Design review of a nanobody against a tail assembly chaperone

A histidine stood out on a helical, largely acidic face of the target, the tail assembly chaperone of Kitasatospora cheerisanensis KCTC 2395. In the starting complex, tyrosine and proline rings from the binder, a nanobody, were gathered around it. All structures and binding changes described here were computed, with none measured at the bench.

Target sequence: MTNTPVSLAGLMQEAEQTYTGLPIELRAGGTATLLNPVMLDDETREHAVELMAALDAADGTSIGDQVDAVRTALVSVADDQDAVHEEIRDWPVPALLLVLQHYMKAVQLGEASSSSS

Starting binder sequence: QVQLVESGGGLVQAGDSLTLSCAASGRIPSEGVLGWFRQHPGKEREFVASIVIVFRITYYADSVKGRFTISRDDVKNMVYLQMNSLKPEDTAVYYCAAISYYKPPPRAENYDYWGQGTQVTVSS

Predicted complex (target, then binder):
């Protein structure tokens, strides 16, 4: 058995199936994805992680500010930021909180897990 | 509609401080960003600093970290750029800019509203 070298292109194809995100159905048609932070470019990831962490520290702010912060953080992780912004800008509070919950669950499942046998 | 007007530019010596102001007419949504860009002669506009309104989080280009500070006065609808320890390399036209919702990373093509610019010249 020979050792076949790995390639960047091959690893990135594997990463897309390993580090999954949360797809969002768009009322305008099609889908967009709230990406796993691992799949963001480095500069976008740095900003998005900071915004997500700020949501956890946002106790005591008004409901309106909290909802605006959630929308901003979700847009920051989107593969199509304009499409997601347009879709969620009028979502009611319960939908925004639930989609955030689903996103957090999805990226936990998309974090690196390996099974050995 | 938002209109942005910069002021406070001028000629200063290396090591000096200068404060730029930006008056905004109209309201930028809390999901938006207010920021500063600059353009060196013959170059593309480059990011300097921004503030994400709802989070009050600030970002700075590496070349200005520790020397420049962005701030906002919500009541006066003003944005400021405090520039300390100015260098000749900071010579540029400085633009105030805004966008209705944050789209990281900070790129000039993502900003919808721009001021006319104010010249800052730093002599050695």
């Amino acid at each position: 058995m020979t050792n076949t070298p790995v390639s960047l292109a091959g690893l990135m194809q594997e990463a897309e199936q390993t580090y999954t995100g949360l797809p969002i159905e768009l009322r305008a048609g099609g889908t967009a994805t709230l990406l796993n932070p691992v799949m963001l470019d480095d500069e976008t990831r740095e900003h998005a992680v900071e915004l997500m962490a700020a949501l956890d520290a946002a106790d005591g702010t008004s409901i309106g500010d909290q909802v605006d912060a959630v929308r901003t953080a979700l847009v920051s992780v989107a593969d199509d930021q304009d499409a997601v912004h347009e879709e969620i800008r009028d979502w009611p509070v319960p939908a925004l909180l639930l989609v955030l919950q689903h996103y957090m669950k999805a990226v936990q499942l998309g974090e690196a897990s390996s099974s050995s046998s | 509609q938002v209109q942005l007007v910069e002021s406070g530019g001028g000629l200063v010596q290396a090591g000096d401080s200068l404060t730029l102001s930006c008056a905004a007419s109209g309201r930028i949504p809390s999901e938006g960003v207010l920021g500063w860009f600059r353009q060196h002669p013959g170059k593309e506009r480059e990011f300097v600093a921004s503030i994400v309104i709802v989070f009050r989080i600030t970002y700075y280009a590496d070349s200005v970290k520790g020397r420049f500070t962005i701030s906002r006065d919500d009541v006066k609808n003003m944005v400021y750029l405090q520039m300390n320890s100015l260098k000749p390399e900071d010579t540029a036209v400085y633009y105030c800019a805004a966008i209705s919702y944050y789209k990281p990373p900070p790129r000039a093509e993502n900003y919808d509203y721009w001021g006319q610019g104010t010249q800052v010249t730093v002599s050695s």

With each chain numbered sequentially, that histidine was target H47, and its neighbours were binder Y59, Y102, P104 and P106. The binder's CDR1 loop met target D68 and R71, while CDR2 covered a hydrophobic patch around target L51, L55 and A69. CDR3 stretched from target E43 across to D82 and H85. Each variant was compared with the parent sequence, meaning the best design at that point.

1. The Y101L variant was predicted to be severely impaired in binding. In CDR3, Y101 had made a hydrogen bond to target D82 and rested against target H85. Leucine has neither the hydroxyl nor the flat ring, which may be why the variant could not be placed reliably on the target. The starting design remained the parent sequence.

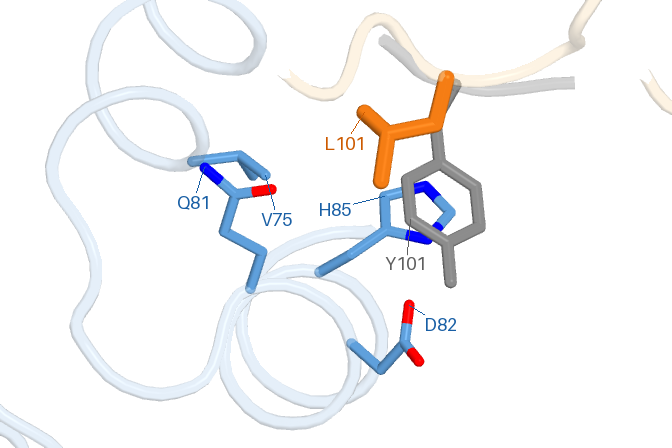
Binder swap Y101L near target V75, Q81, D82 and H85, with the old side chain gray, the new one orange and the target residues blue. The close-ups each come from a single predicted structure, whose polar contacts are dashed; the text counts only contacts that most of the models share.

2. Given Y102L, the binder was expected to bind the target far worse. This adjacent CDR3 tyrosine had hydrogen-bonded to target H47 and lain against both H47 and L51. With leucine, no dependable binding arrangement emerged, suggesting that hydrophobicity alone could not replace the ring's shape and reach. The swap was dropped.

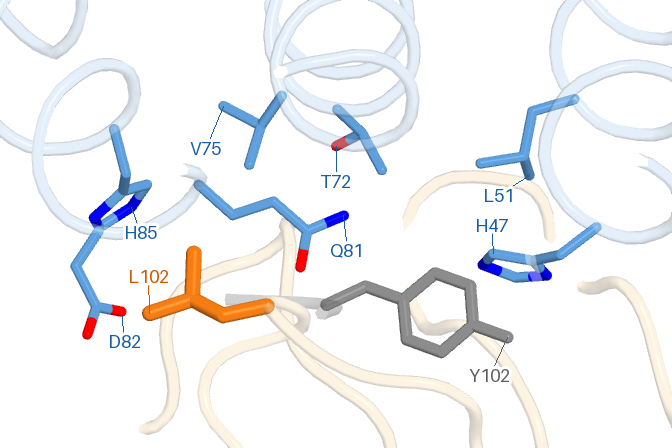
Binder swap Y102L among target residues including H47, L51 and T72.

3. For variant E31D, computed target binding was greatly diminished. E31 in CDR1 had formed a salt bridge with target R71 while lying close to the like charge of target D68. Aspartate keeps the charge on a chain one carbon shorter, so it may have lost its reach to the arginine without escaping the repulsion. The modelled complex was too uncertain to confirm this, and E31 stayed.

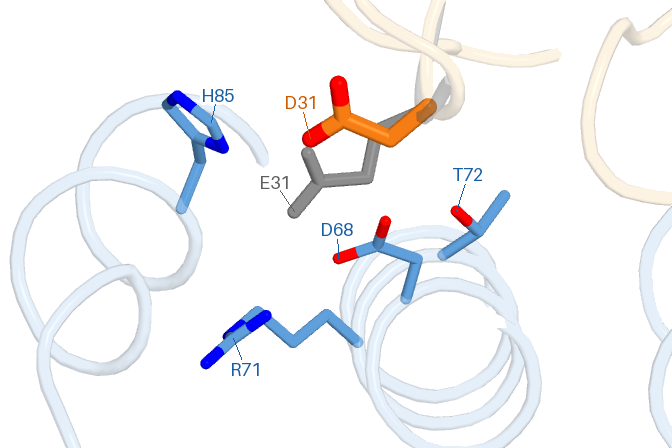
Binder swap E31D beside target D68, R71, T72 and H85.

4. What F55W did was sharply reduce predicted binding. F55 in CDR2 had sat in the mostly nonpolar patch formed by target L51, A54, L55, A69 and T72. The variant had no well-defined position on the target, plausibly because the larger indole did not fit where a phenyl ring had. The parent sequence kept its phenylalanine.

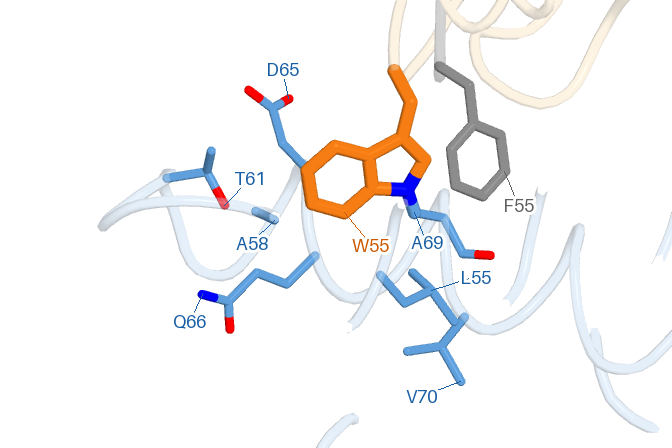
Binder swap F55W with nearby target residues including L55, A58, D65 and A69.

5. K103P greatly weakened the modelled affinity for the target. This CDR3 lysine had paired with target D82 in a salt bridge and leaned on target Q81. Proline removes the positive charge and restricts the backbone, and either effect could explain why no convincing complex formed. The swap was set aside.

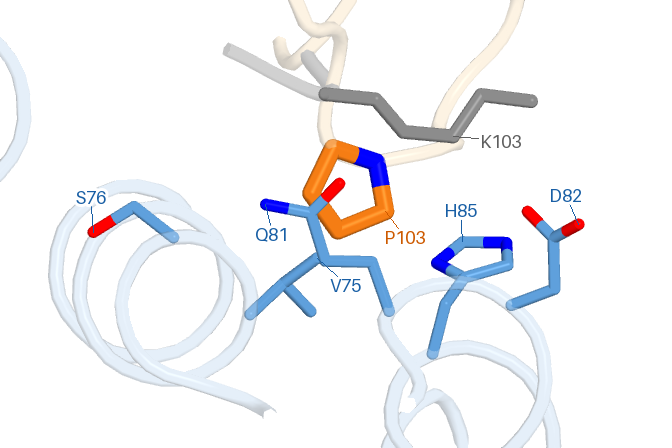
Binder swap K103P, laid onto the parent's pose, near target S76, Q81 and D82.

6. In predicted binding, the Y101D variant was heavily impaired. It put a short, negative side chain where the tyrosine had engaged target D82 and H85, and the binder's placement became unreliable. Repulsion from D82 may have contributed, but neutral leucine had also fared badly, so loss of the tyrosine itself was the simpler explanation. Y101 was retained.

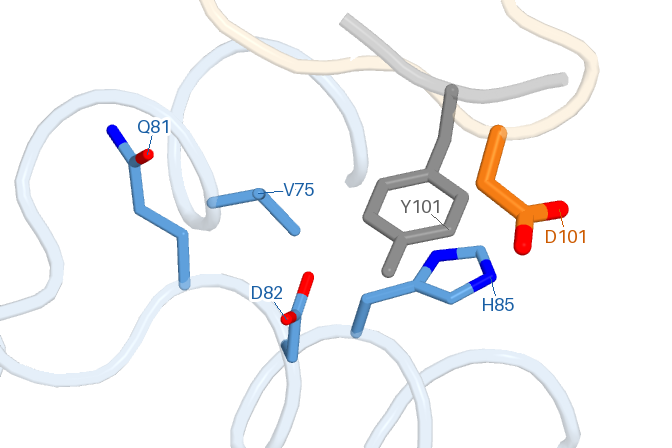
Binder swap Y101D, laid onto the parent's pose, near target V75, Q81, D82 and H85.

7. With S30I+Y102A, the binder was predicted to hold the target far less well. S30 in CDR1 had hydrogen-bonded to target D68, which an isoleucine side chain cannot do, and alanine removed the ring that had met target H47 and L51. No trustworthy complex was obtained, and neither swap was kept. The Y102L result made the lost ring a likely cause, leaving the cost of S30I unknown.

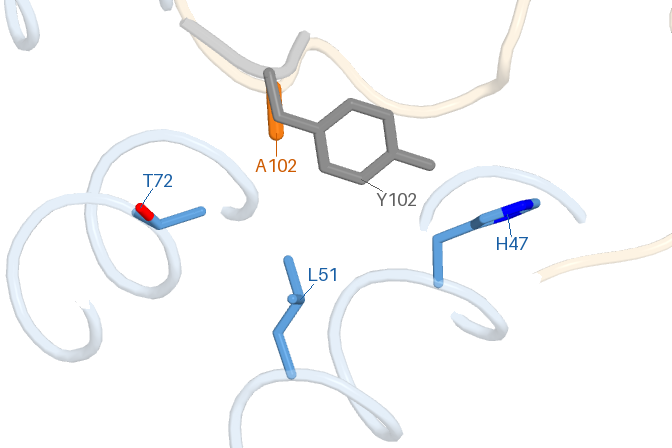
Binder swap Y102A beside target H47, L51 and T72.

8. In variant S30P+P105Y, modelled target binding was much diminished. Proline took away the serine hydroxyl that had bonded to target D68, while tyrosine replaced a compact CDR3 proline resting on target E43. Adding a proline to one loop and removing one from another could have reshaped both. The variant's position was unresolved, the two effects could not be separated, and the pair was discarded.

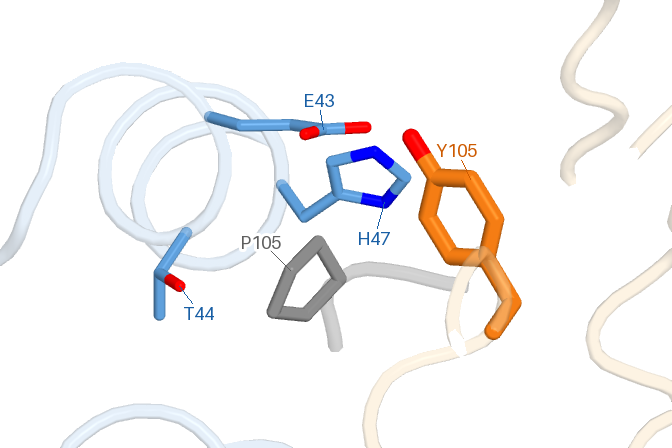
Binder swap P105Y, laid onto the parent's pose, near target E43, T44 and H47.

9. The effect of V52H was a steep fall in computed binding. V52 in CDR2 had only grazed target T72, so lost contact hardly explained why the variant found no settled placement. A larger, polar ring may have been hard to accommodate at the edge of the hydrophobic patch, or may have disturbed the loop. The parent sequence was unchanged.

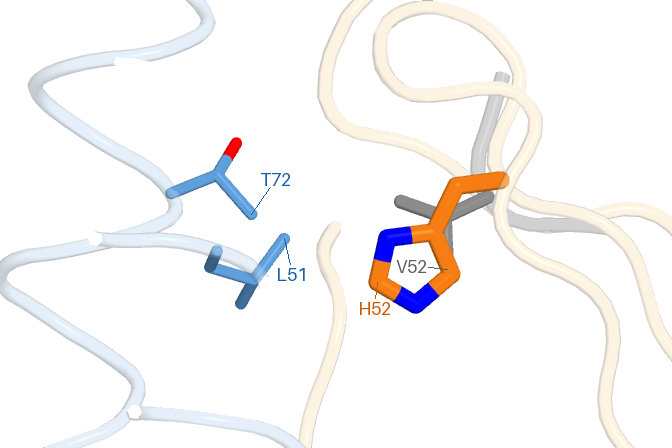
Binder swap V52H beside target L51 and T72.

10. P106D improved the predicted affinity for the target. The CDR3 proline had lain against target H47, whereas the aspartate sat near target E43, a like-charge pairing that did not explain the gain. Elsewhere, binder V54 reached target T72, binder Y59 gained a hydrogen bond to target E50, and binder Y102 met target S76. Y102 also lost its hydrogen bond and packing with H47, and binder K103 came away from target Q81. Removing the proline may have let the interface settle differently. This variant became the parent sequence.

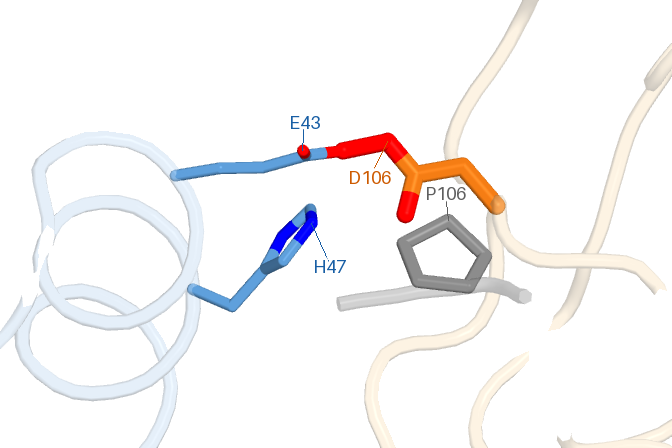
Binder swap P106D beside target E43 and H47.

11. As for binding, the V54T+P104R variant was predicted to be essentially unchanged. In CDR2, threonine kept the valine's contacts with target D68 and A69 but lost T72. In CDR3, P104 had by now only brushed target T44 and Q81, whereas arginine formed salt bridges with target D41 and E43, lay along E43 and T44, and hydrogen-bonded to T44. Binder Y101 also packed more closely with target D82. The swaps may have offset each other, or the new salt bridges may have been worth little against competing water. Neither was carried forward.

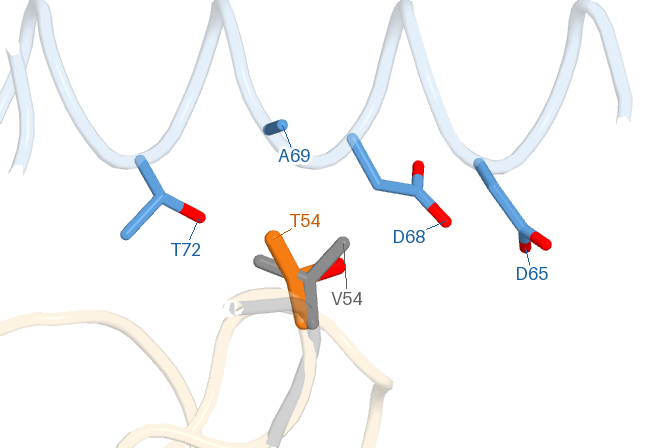
Binder swap V54T near target D65, D68, A69 and T72.

12. Given E31D+F55G, the binder was expected to bind far more weakly. D31 lost the salt bridge to target R71 yet stayed near target D68, as suspected for variant 3. Glycine made no lasting contact with the patch that F55 had filled. Binder I57 picked up target L51, while binder Y59 lost its packing against target E50. Both swaps removed favorable contacts and probably shared the blame, and both were rejected.

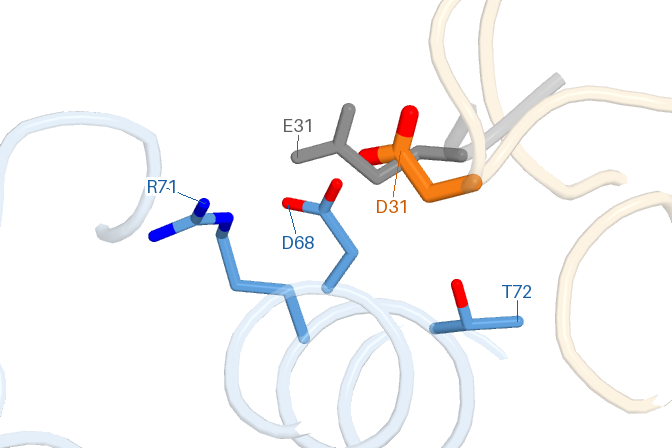
Binder swap E31D beside target D68, R71 and T72.

13. For variant Y101H+Y102V, predicted target binding was strongly diminished. In the parent sequence, Y101 had engaged target D82 and H85, and Y102 had lain across target L51, T72 and S76. Histidine is aromatic but shorter than tyrosine, and valine covers much less surface, so both may have fallen short of their partners. The complex was too poorly defined to tell, and both tyrosines stayed.

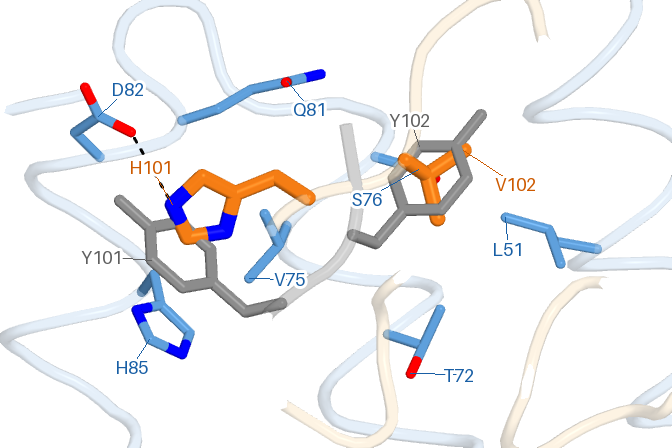
Binder swaps Y101H+Y102V among target residues including L51, T72, S76, D82 and H85.

14. What Y101L did, repeated on the parent sequence carrying P106D, was cut modelled binding drastically. The tyrosine had still been bonded to target D82 and in contact with target H85, and leucine again left the binder without a reliable placement. P106D had apparently not eased the dependence on this residue, and the swap was dropped.

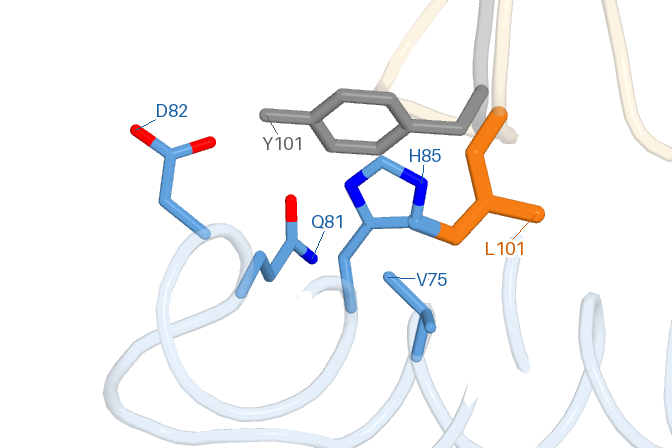
Binder swap Y101L near target V75, Q81, D82 and H85.

15. V52I+P104I raised the computed affinity for the target. I52, like the valine before it, made only glancing contact with target L51 and T72. I104 settled against target E43, T44 and H47, where proline had merely skimmed T44 and Q81, and binder Y101 added packing against target D82. The contacts pointed to position 104 as the likelier source of the gain, although neither swap was tested alone. Both entered the parent sequence alongside P106D.

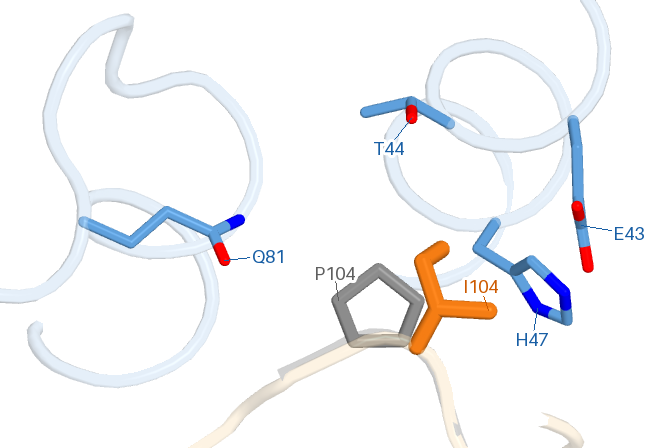
Binder swap P104I near target E43, T44, H47 and Q81.

16. On this new parent sequence, the Y101L variant was impaired in predicted binding. This time the complex stayed defined: leucine still touched target H85 but lost the hydrogen bond and packing with target D82, and binder V54 slipped off target T72. The loss was less severe than before, perhaps because the rest of the interface now held better. Contact with D82 appeared to be what leucine could not supply, and Y101 was kept.

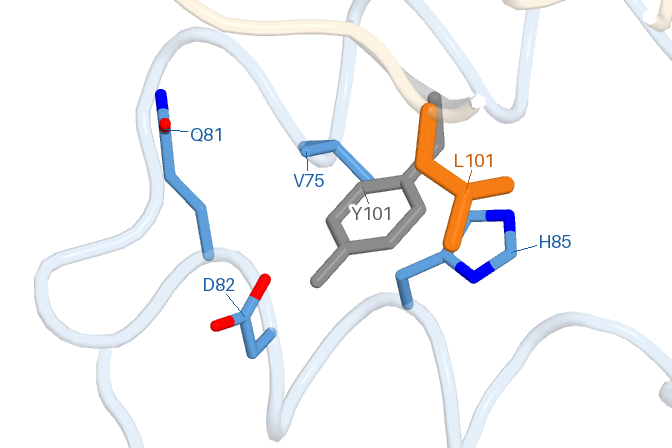
Binder swap Y101L with target V75, Q81, D82 and H85 around it.

17. With I104L, the binder was expected to bind the target better. Leucine kept the isoleucine's contacts with target E43 and H47 and gave up the one with T44, so the contacts alone did not account for the gain. Moving the side-chain branch away from the backbone may have eased the loop or improved the fit against the histidine. The swap was adopted.

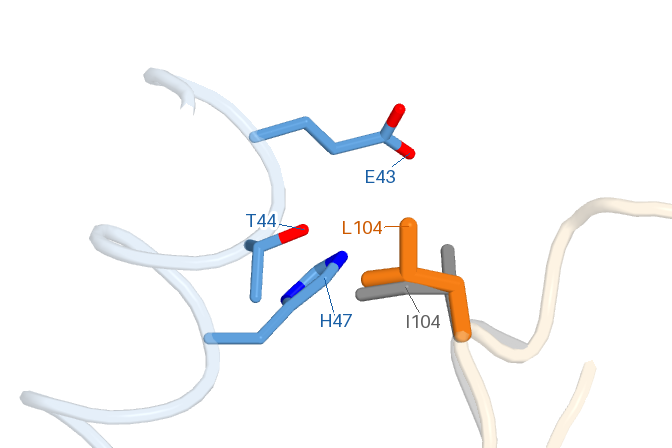
Binder swap I104L beside target E43, T44 and H47.

Variant 17 was the best design overall, differing from the start by V52I+P104L+P106D. It was predicted to bind far better than the starting design, with a confidently modelled interface.

Final binder sequence: QVQLVESGGGLVQAGDSLTLSCAASGRIPSEGVLGWFRQHPGKEREFVASIIIVFRITYYADSVKGRFTISRDDVKNMVYLQMNSLKPEDTAVYYCAAISYYKLPDRAENYDYWGQGTQVTVSS

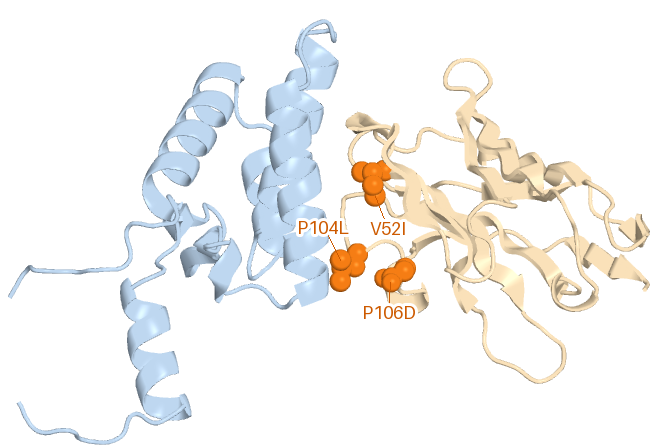
The whole final complex, with the target pale blue, the binder pale orange and the side chains changed by V52I+P104L+P106D as orange spheres.

Taken together, the predictions favored a binder built around aromatic side chains: F55 on the target's L51, A54, L55 and A69 patch, Y101 against target D82 and H85, and Y102 across target L51, T72 and S76. Around these, they favored long charged side chains, with E31 reaching target R71 and K103 reaching target D82. The final model also had hydrogen bonds from binder S30 to target D68 and from binder Y59 to target E50, and a salt bridge from binder R107 to target E43, though none was tested in isolation.

The room for predicted improvement lay mainly in the stretch of CDR3 facing target E43 and H47. Position 104 favored an aliphatic side chain, with leucine ahead of isoleucine, and position 106 favored aspartate over proline despite the nearby acid. Position 52 accepted valine or isoleucine. The predictions argued against histidine at 52, tryptophan at 55, a shorter acid at 31, proline at 103 and smaller replacements for the aromatic residues. They also gave no reason to choose a design for its added salt bridges alone.